# Mutating an antibody Fv against a DnaJ C-terminal domain

The binder covers a surface made mostly of β-strands on a chaperone DnaJ C-terminal domain-containing protein from the Patescibacteria group. Its heavy chain lies over a hydrophobic patch bordered by charged residues, while its light chain meets an arginine-bearing face and a loop histidine.

Target: MPRYGLTLSFMEAVRGCEKDVAIDGKRRKIKIPAGVDDGSRVRFEDFYVTIDVLPDRIFQRDGADVFANQEVSLAIAILGGTIEVPTIDGEVKLKIRAGTQPGTMVRLRGRGIPRLHGFGKGDQYIRLRVKIPQRLSHKQKELINSLC

Starting Fv: VH: QVQLQQSDAELVKPGASVKISCKASGYDFFYQSLHWAKQKPEQGLEWIGYIRPFIGETKYNEKFKGKATLTADKSSSTAYMQLNSLTSEDSAVYFCKRRTPKHWGQGTTLTVSS VL: DIQMTQSPASLSVSVGETVTITCRASENIYDKLAWYQQKQGKSPQLLVYAADRLKDGVPSRFSGSGSGTQYSLKINSLQSEDFGSYYCQHYFTLPLTFGGGTRLEIK

This is the structural model for those sequences.
């Protein structure tokens, strides 16, 4: 049975995709299921496709789980607020509690990668990084000094 | 180039403990699970467990619960396996490896002798 | 846990012969199977992953096949450097488990 290679972006692999390919001179539309990983073999009636997955700038994968860093402004870390964070299913809103410390870990349950041959999805883990402003106005400097 | 460099061979007495290290380079150690395997002479390979440095999560093969303890140090990109209450049954070569099949450490030989 | 049953446990064969080693999983592992060669005193070296993908640099006389629960490693026209031990391993779910190994010896 013939075997073909297909390179996918990280997001194409985790979300699934459809590709138009030429197989033996014929155009074929193939469906790649969500959750394929590097080396996954997808069988079609008369051929296989072996998947290679490119790395992603934001997400790192281990099994069905994904890991990412997320910046949070100093104001939101201190006062609380809502930020938008990327997930493989698009952006979601995340509530940040007042007084959130740098390095705080957040688990987004069920926001990981669909299990190709199983049930449900893994999780997303986010490490919050607090962005320290480098340039402040005269008034901002006075306010920051008053906190100490 | 992914490399997993393990600590040197150990000769220890029964009842002692030993800590084997695995220093990682060439990939993002913190976000990737690191696995350990045991190979006794004339026997096959057994999976011991893994650690995910990012969240500190460990999982162990039931055979090794209480025997092995996995830890990791992000600052040195080094994983550790401590083996407790050593007996001659613990004499083996121990490997660290990534979940994917491609990358193995060179192995650490442990000899437990009275 | 998924059990891997590897056979034969040992083989004594001559250079130039063709060898087939088999590995059976206790349940479907969806082609998440690797084959390793191990020389005495060395760590296992990857030959095949994803059941039938040859690692770059591995001679074409090696080939993997199979699906579901049944997998094979074939070595055509055996060379003297091919003697050693061979292991299968699944990496579908945890725990990762290995076959019992096959010792390939020169006749």
């Amino acid at each position: 049975m013939p075997r073909y290679g297909l390179t996918l972006s990280f997001m194409e692999a985790v979300r699934g995709c459809e590709k138009d390919v030429a197989i033996d001179g014929k155009r074929r539309k193939i469906k790649i299921p969500a959750g394929v990983d590097d080396g996954s073999r997808v069988r079609f009636e008369d051929f296989y496709v072996t998947i290679d997955v490119l790395p992603d700038r934001i997400f790192q994968r281990d099994g069905a789980d994904v890991f990412a860093n997320q910046e949070v402004s100093l104001a939101i870390a201190i006062l609380g607020g809502t930020i938008e964070v990327p997930t493989i299913d698009g952006e979601v809103k995340l509530k940040i509690r007042a007084g959130t410390q740098p390095g705080t870990m957040v688990r987004l349950r069920g926001r990981g990668i669909p299990r190709l041959h199983g049930f449900g999805k893994g999780d997303q883990y986010i490490r919050l990084r607090v962005k320290i402003p480098q340039r402040l106005s005269h008034k901002q400097k006075e306010l920051i000094n008053s906190l100490c | 180039q992914v490399q997993l460099q393990q600590s040197d061979a150990e000769l220890v007495k029964p009842g002692a403990s030993v800590k084997i290290s695995c220093k990682a380079s060439g990939y993002d150690f913190f976000y990737q699970s690191l696995h350990w395997a045991k190979q006794k002479p004339e026997q096959g390979l057994e999976w011991i467990g893994y650690i995910r440095p990012f969240i500190g999560e460990t999982k162990y093969n039931e055979k090794f619960k209480g025997k092995a303890t996995l830890t990791a140090d992000k600052s040195s990109s080094t994983a550790y396996m401590q083996l407790n209450s050593l007996t001659s049954e613990d004499s083996a070569v121990y490997f660290c490896k990534r979940r994917t099949p491609k990358h193995w450490g060179q192995g650490t030989t442990l000899t437990v002798s009275s | 846990d998924i059990q891997m049953t590897q056979s034969p446990a040992s083989l004594s064969v001559s250079v130039g012969e063709t060898v087939t080693i088999t590995c059976r999983a206790s349940e479907n592992i969806y082609d998440k199977l690797a084959w390793y060669q191990q020389k005495q005193g060395k760590s296992p070296q990857l030959l095949v992953y994803a059941a039938d993908r040859l690692k770059d640099g591995v001679p074409s006389r090696f080939s993997g096949s199979g699906s579901g629960t049944q997998y094979s490693l074939k070595i055509n026209s055996l060379q003297s450097e091919d003697f050693g031990s061979y292991y299968c391993q699944h990496y579908f779910t945890l725990p990762l488990t290995f076959g019992g190994g096959t010792r390939l010896e020169i006749k």

All structures and binding outcomes here are computer predictions, not measurements. Binder residues carry H: or L: for the heavy or light chain, target residues have no prefix, and numbering runs sequentially along each chain. Each candidate is compared with the parent, the best design so far, and its mutations are kept only if it becomes the new parent.

## H:F54L

With H:F54L, the Fv is predicted to bind worse. In the parent, H:Phe54 of CDR-H2 rests against Phe67, Met105, Tyr125 and Arg127, whereas the leucine candidate cannot be placed reliably. Leucine is hydrophobic too, but probably lacks the flat face this patch suits.

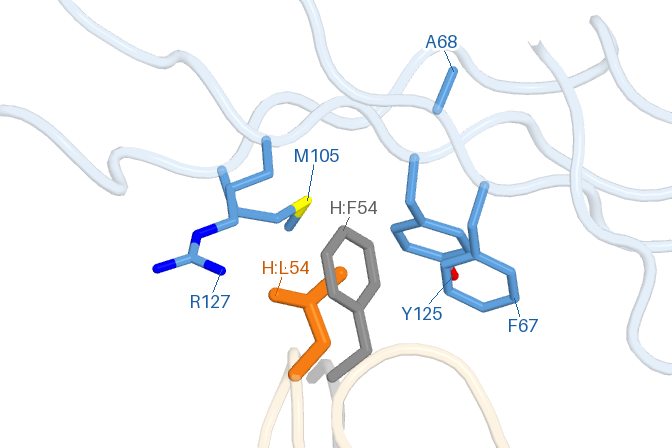
H:F54L near Phe67, Met105, Tyr125 and Arg127, with the old side chain gray, the new one orange and target residues blue. In every panel, a dashed line is a polar contact in that particular model; the text follows the consensus of the predictions, so the two can differ.

## H:S33G

H:S33G raises predicted affinity and gives a new parent. H:Ser33 in CDR-H1 hydrogen-bonds to Asp62, while glycine makes no lasting contact. Elsewhere, H:Asp28 gains a salt bridge to Arg127 and H:Phe30 settles against Phe67 and Ala68, although H:Gln32 loses its bond to the Arg61 backbone and L:Asp52 its packing on Arg41. Removing the side chain may let the loop reach more valuable contacts.

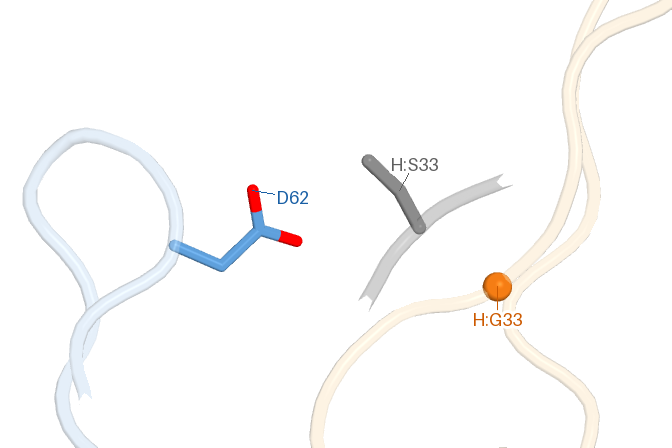
H:S33G beside Asp62.

## H:G56D

Computed binding goes down sharply with H:G56D. H:Gly56 in CDR-H2 has no persistent target contact, and the aspartate candidate finds no dependable pose. The contacts do not explain the loss.

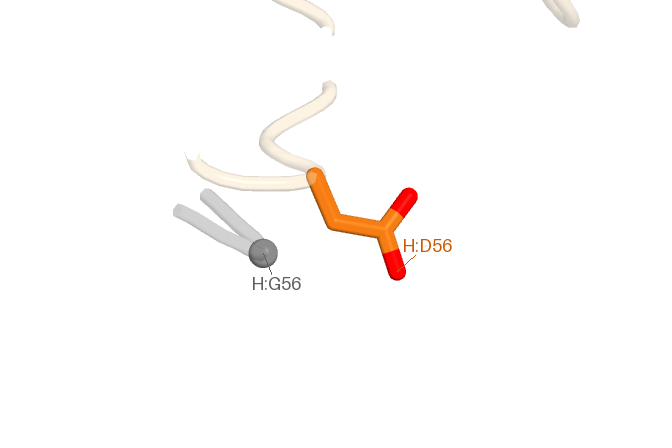
H:G56D, with no target residue close enough to be drawn.

## L:R53M

The L:R53M candidate is predicted to bind much worse. L:Arg53 in CDR-L2 lies against Thr50, hydrogen-bonds to the Ile51 backbone and forms a salt bridge with the target's Asp52. Methionine can supply neither polar interaction, which may be why its candidate's placement is uncertain.

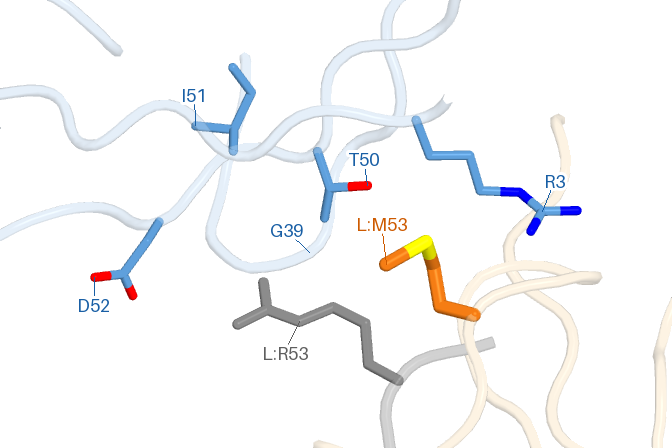
L:R53M near the target's Thr50, Ile51 and Asp52.

## H:D28N, H:F30L and L:Y30H

Combining H:D28N, H:F30L and L:Y30H weakens predicted binding. H:Asn28 trades the Arg127 salt bridge for packing against Gln60. H:Phe30 touches Phe67, Ala68, Met105, Ile126 and Arg127, but leucine only grazes Arg127. In CDR-L1, histidine keeps tyrosine's contact with His117.

New packing of H:Arg52 on Asp65 and H:Phe54 on Phe67 apparently fails to compensate. The lost charge and ring are plausible causes, but no mutation is isolated.

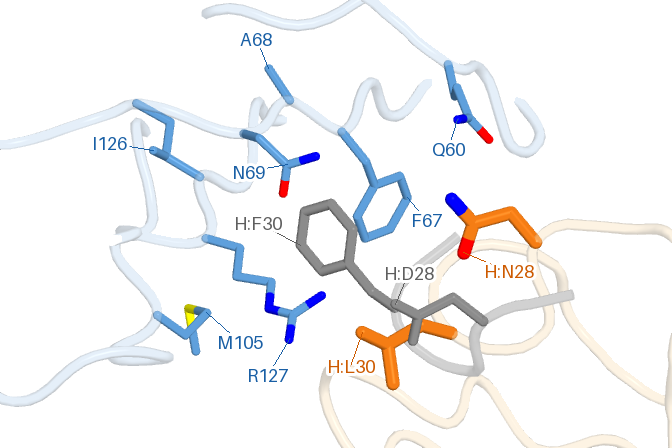
H:F30L and H:D28N near Gln60, Phe67, Met105 and Arg127.

## L:Y30W, L:D31S and L:A50V

Predicted affinity is far lower with L:Y30W, L:D31S and L:A50V. In the parent, L:Tyr30 meets His117, L:Asp31 packs and pairs with Arg41, and L:Ala50 sits against Gly39. The candidate has no trustworthy pose. It removes a complementary charge and adds bulk at two contacts, and any of these changes could be responsible.

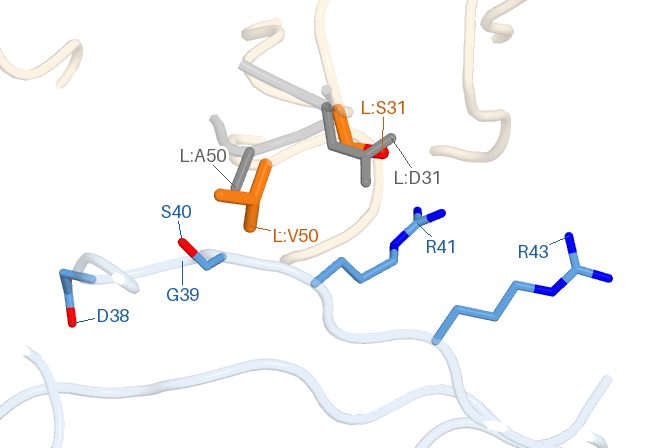
L:A50V and L:D31S near Gly39, Arg41 and Arg43.

## H:I55L

H:I55L makes predicted binding much weaker. H:Ile55 in CDR-H2 leans on Tyr125, and no convincing arrangement emerges with leucine. The two side chains are isomers, so shape probably matters here, perhaps isoleucine's branch close to the backbone.

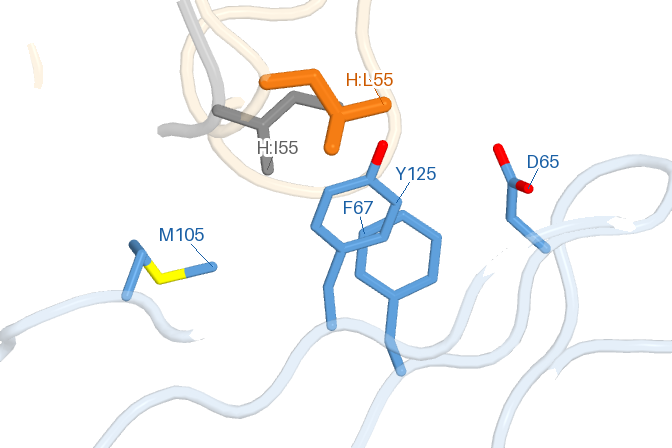
H:I55L laid onto the parent's pose, near Phe67, Met105 and Tyr125.

## H:F54W

With H:F54W, computed binding falls steeply. In this parent, H:Phe54 contacts Met105 and Arg127, while the tryptophan candidate's position is unresolved. Since leucine also lowers predicted affinity, the site seems to suit phenylalanine's particular size and shape.

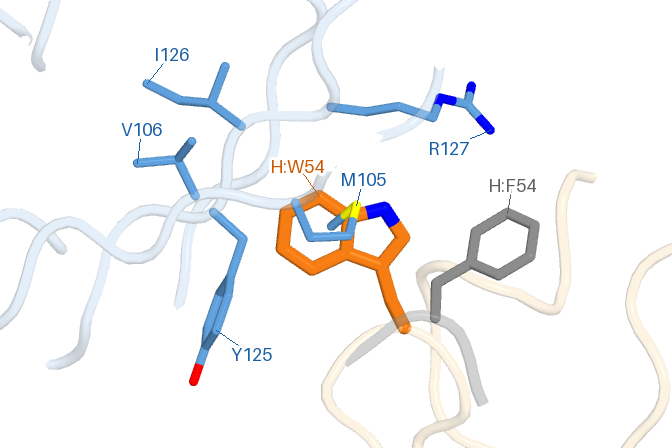
H:F54W laid onto the parent's pose, near Met105, Tyr125 and Arg127.

## H:I55S

The Fv carrying H:I55S is predicted to bind far worse. Small, polar serine replaces the hydrocarbon that meets Tyr125, and the complex cannot be modelled with confidence. Together with the leucine result, this suggests a need for hydrophobic bulk of the right shape.

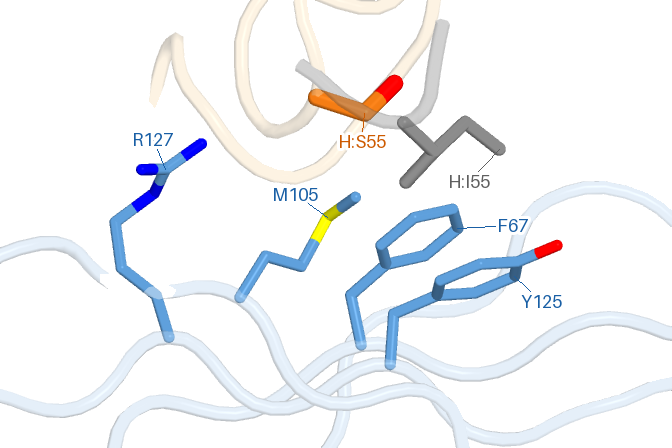
H:I55S near Phe67, Met105 and Tyr125.

## H:R99G

Predicted binding is stronger with H:R99G, and this candidate becomes the parent. H:Arg99 in CDR-H3 forms a salt bridge with Asp62, and glycine has no consistent contact, so the contacts alone do not account for the gain. Holding a long, charged side chain in place may cost more than the bridge returns.

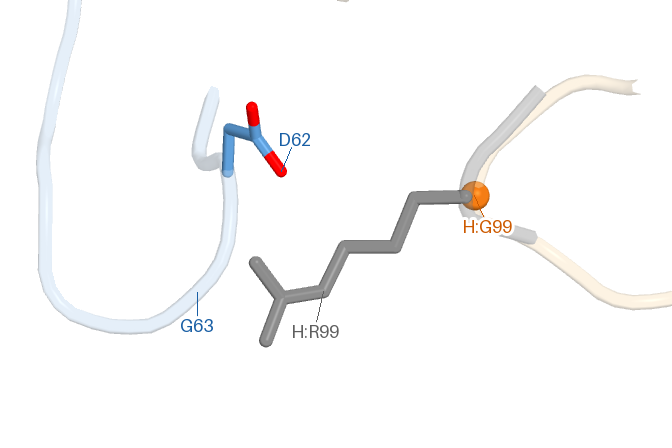
H:R99G near Asp62 and Gly63.

## L:R53M with H:Gly99 in place

On the new parent, L:R53M again lowers predicted affinity greatly. Methionine touches Thr50 but gives up arginine's links to the Ile51 backbone and the target's Asp52. H:Phe54 gains contact with Met105, yet the added packing seems a poor exchange for those polar bonds.

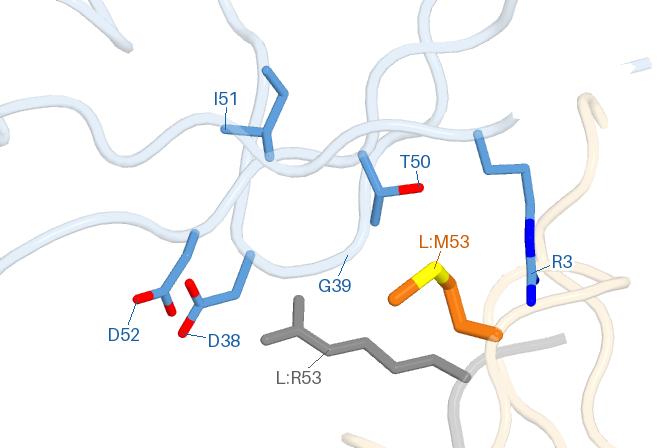
L:R53M near the target's Arg3, Thr50, Ile51 and Asp52.

## H:G56D, L:R53M and L:P95L

Together, H:G56D, L:R53M and L:P95L are predicted to bind better, and all three pass into the new parent. The pose shifts, and L:Met53 lies against Arg3 and Arg41 in place of arginine's partners, Ile51 and Asp52. Neither H:56 nor L:95, in CDR-L3, holds a steady target contact before or after.

H:Gln32 regains the Arg61 backbone, and H:Phe54 packs against Phe67 and Met105. Meanwhile, H:Asp28 loses its Arg127 bridge and H:Phe30 leaves Phe67 and Ala68.

Neutral methionine plausibly suits its new arginine neighbors better than another positive charge would. Two of these mutations sharply reduce predicted binding singly, but L:P95L is never tested alone, so the credit belongs to the combination.

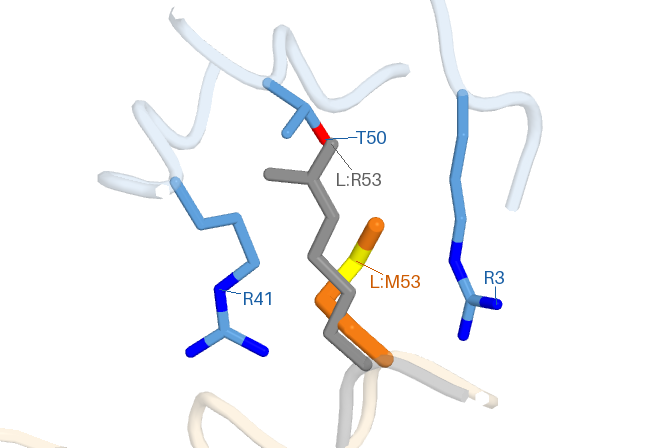
L:R53M near Arg3, Arg41 and Thr50, with the old binder laid onto the new pose.

## H:D28N, H:G33S and L:M53R

Computed binding drops heavily with H:D28N, H:G33S and L:M53R. In the parent, H:Asp28 hydrogen-bonds to Gln60, H:Gly33 brushes Asp62, and L:Met53 meets Arg3 and Arg41. The candidate settles into no credible pose. Restored serine might crowd Asp62, or restored arginine might repel the target's arginines, but the three effects cannot be separated.

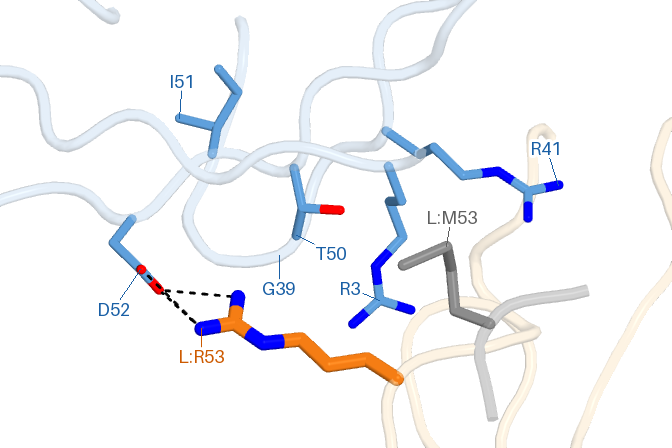
L:M53R near the target's Arg3, Arg41 and Asp52.

## L:Y30F

L:Y30F is predicted to bind much worse. L:Tyr30 rests on His117, and without its hydroxyl the Fv's placement becomes uncertain. The parent shows no hydrogen bond from this group to the target, leaving the size of the loss unexplained.

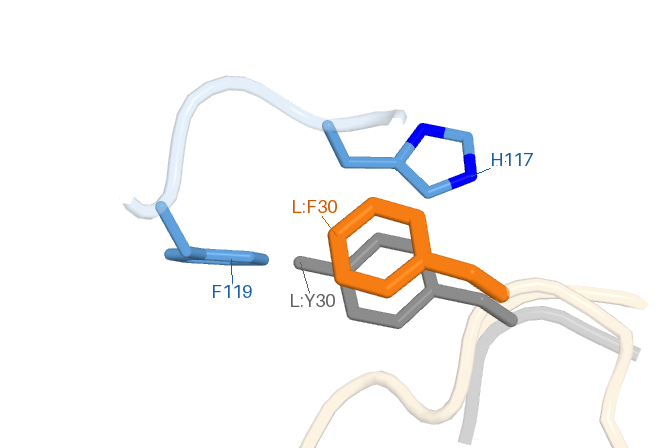
L:Y30F beside His117 and Phe119.

## L:Y30T

Predicted affinity is lower with L:Y30T, although threonine still touches His117. Its hydroxyl sits on a much shorter side chain with no ring. Considered alongside phenylalanine, it suggests that this position benefits from both tyrosine's ring and its polar tip.

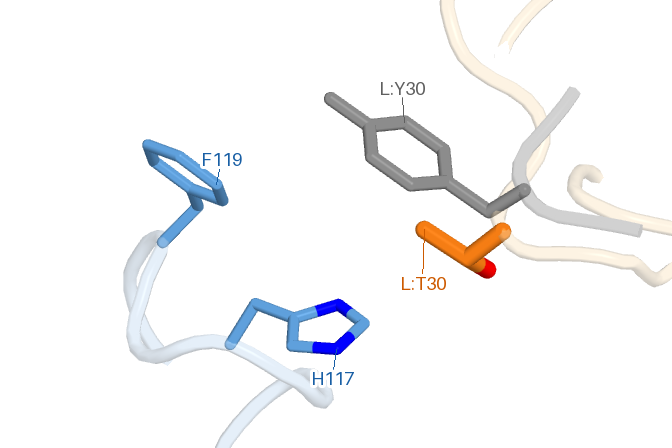
L:Y30T beside His117 and Phe119.

## The resulting Fv

The best design carries H:S33G, H:G56D, H:R99G, L:R53M and L:P95L. It is predicted to bind far better than the starting Fv, with moderate confidence in the modelled interface.

Final Fv: VH: QVQLQQSDAELVKPGASVKISCKASGYDFFYQGLHWAKQKPEQGLEWIGYIRPFIDETKYNEKFKGKATLTADKSSSTAYMQLNSLTSEDSAVYFCKRGTPKHWGQGTTLTVSS VL: DIQMTQSPASLSVSVGETVTITCRASENIYDKLAWYQQKQGKSPQLLVYAADMLKDGVPSRFSGSGSGTQYSLKINSLQSEDFGSYYCQHYFTLLLTFGGGTRLEIK

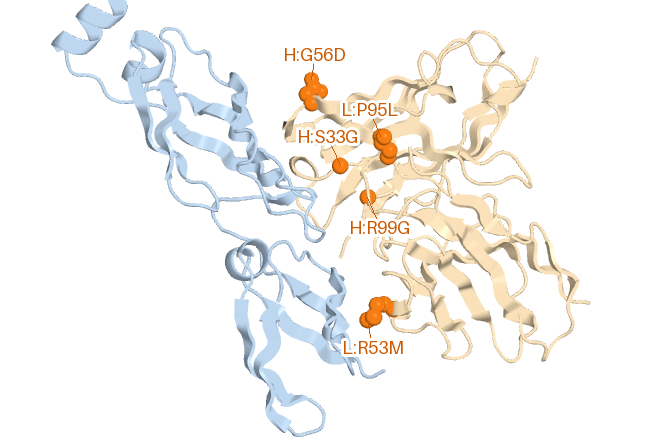
The final complex, with the target pale blue, the binder pale orange and side chains that differ from the start as orange spheres.

## What this target wants

The predictions favor closely fitted hydrophobic side chains over Phe67, Met105 and Tyr125, with phenylalanine at H:54 and isoleucine at H:55. Polar contacts surround them: H:Asp28 bonds to Gln60, H:Tyr31 to Asn69, and H:Gln32 to the Arg61 backbone, while H:Arg52 pairs with Asp62 and Asp65. Glycine is favored at H:33 and H:99, so extra bonds to Asp62 need not help.

On the light chain, acidic residues complement the target's arginines, with L:Asp31 pairing with Arg41 and Arg43, and L:Asp52 with Arg41. L:Tyr30 and L:Phe92 meet His117. Methionine at L:53 is favored only in the shifted pose, alongside H:Asp56 and L:Leu95.

The predictions argue against making H:G56D or L:R53M alone, and against assuming that a similar side chain will serve at H:54, H:55 or L:30, where even conservative mutations weaken computed binding.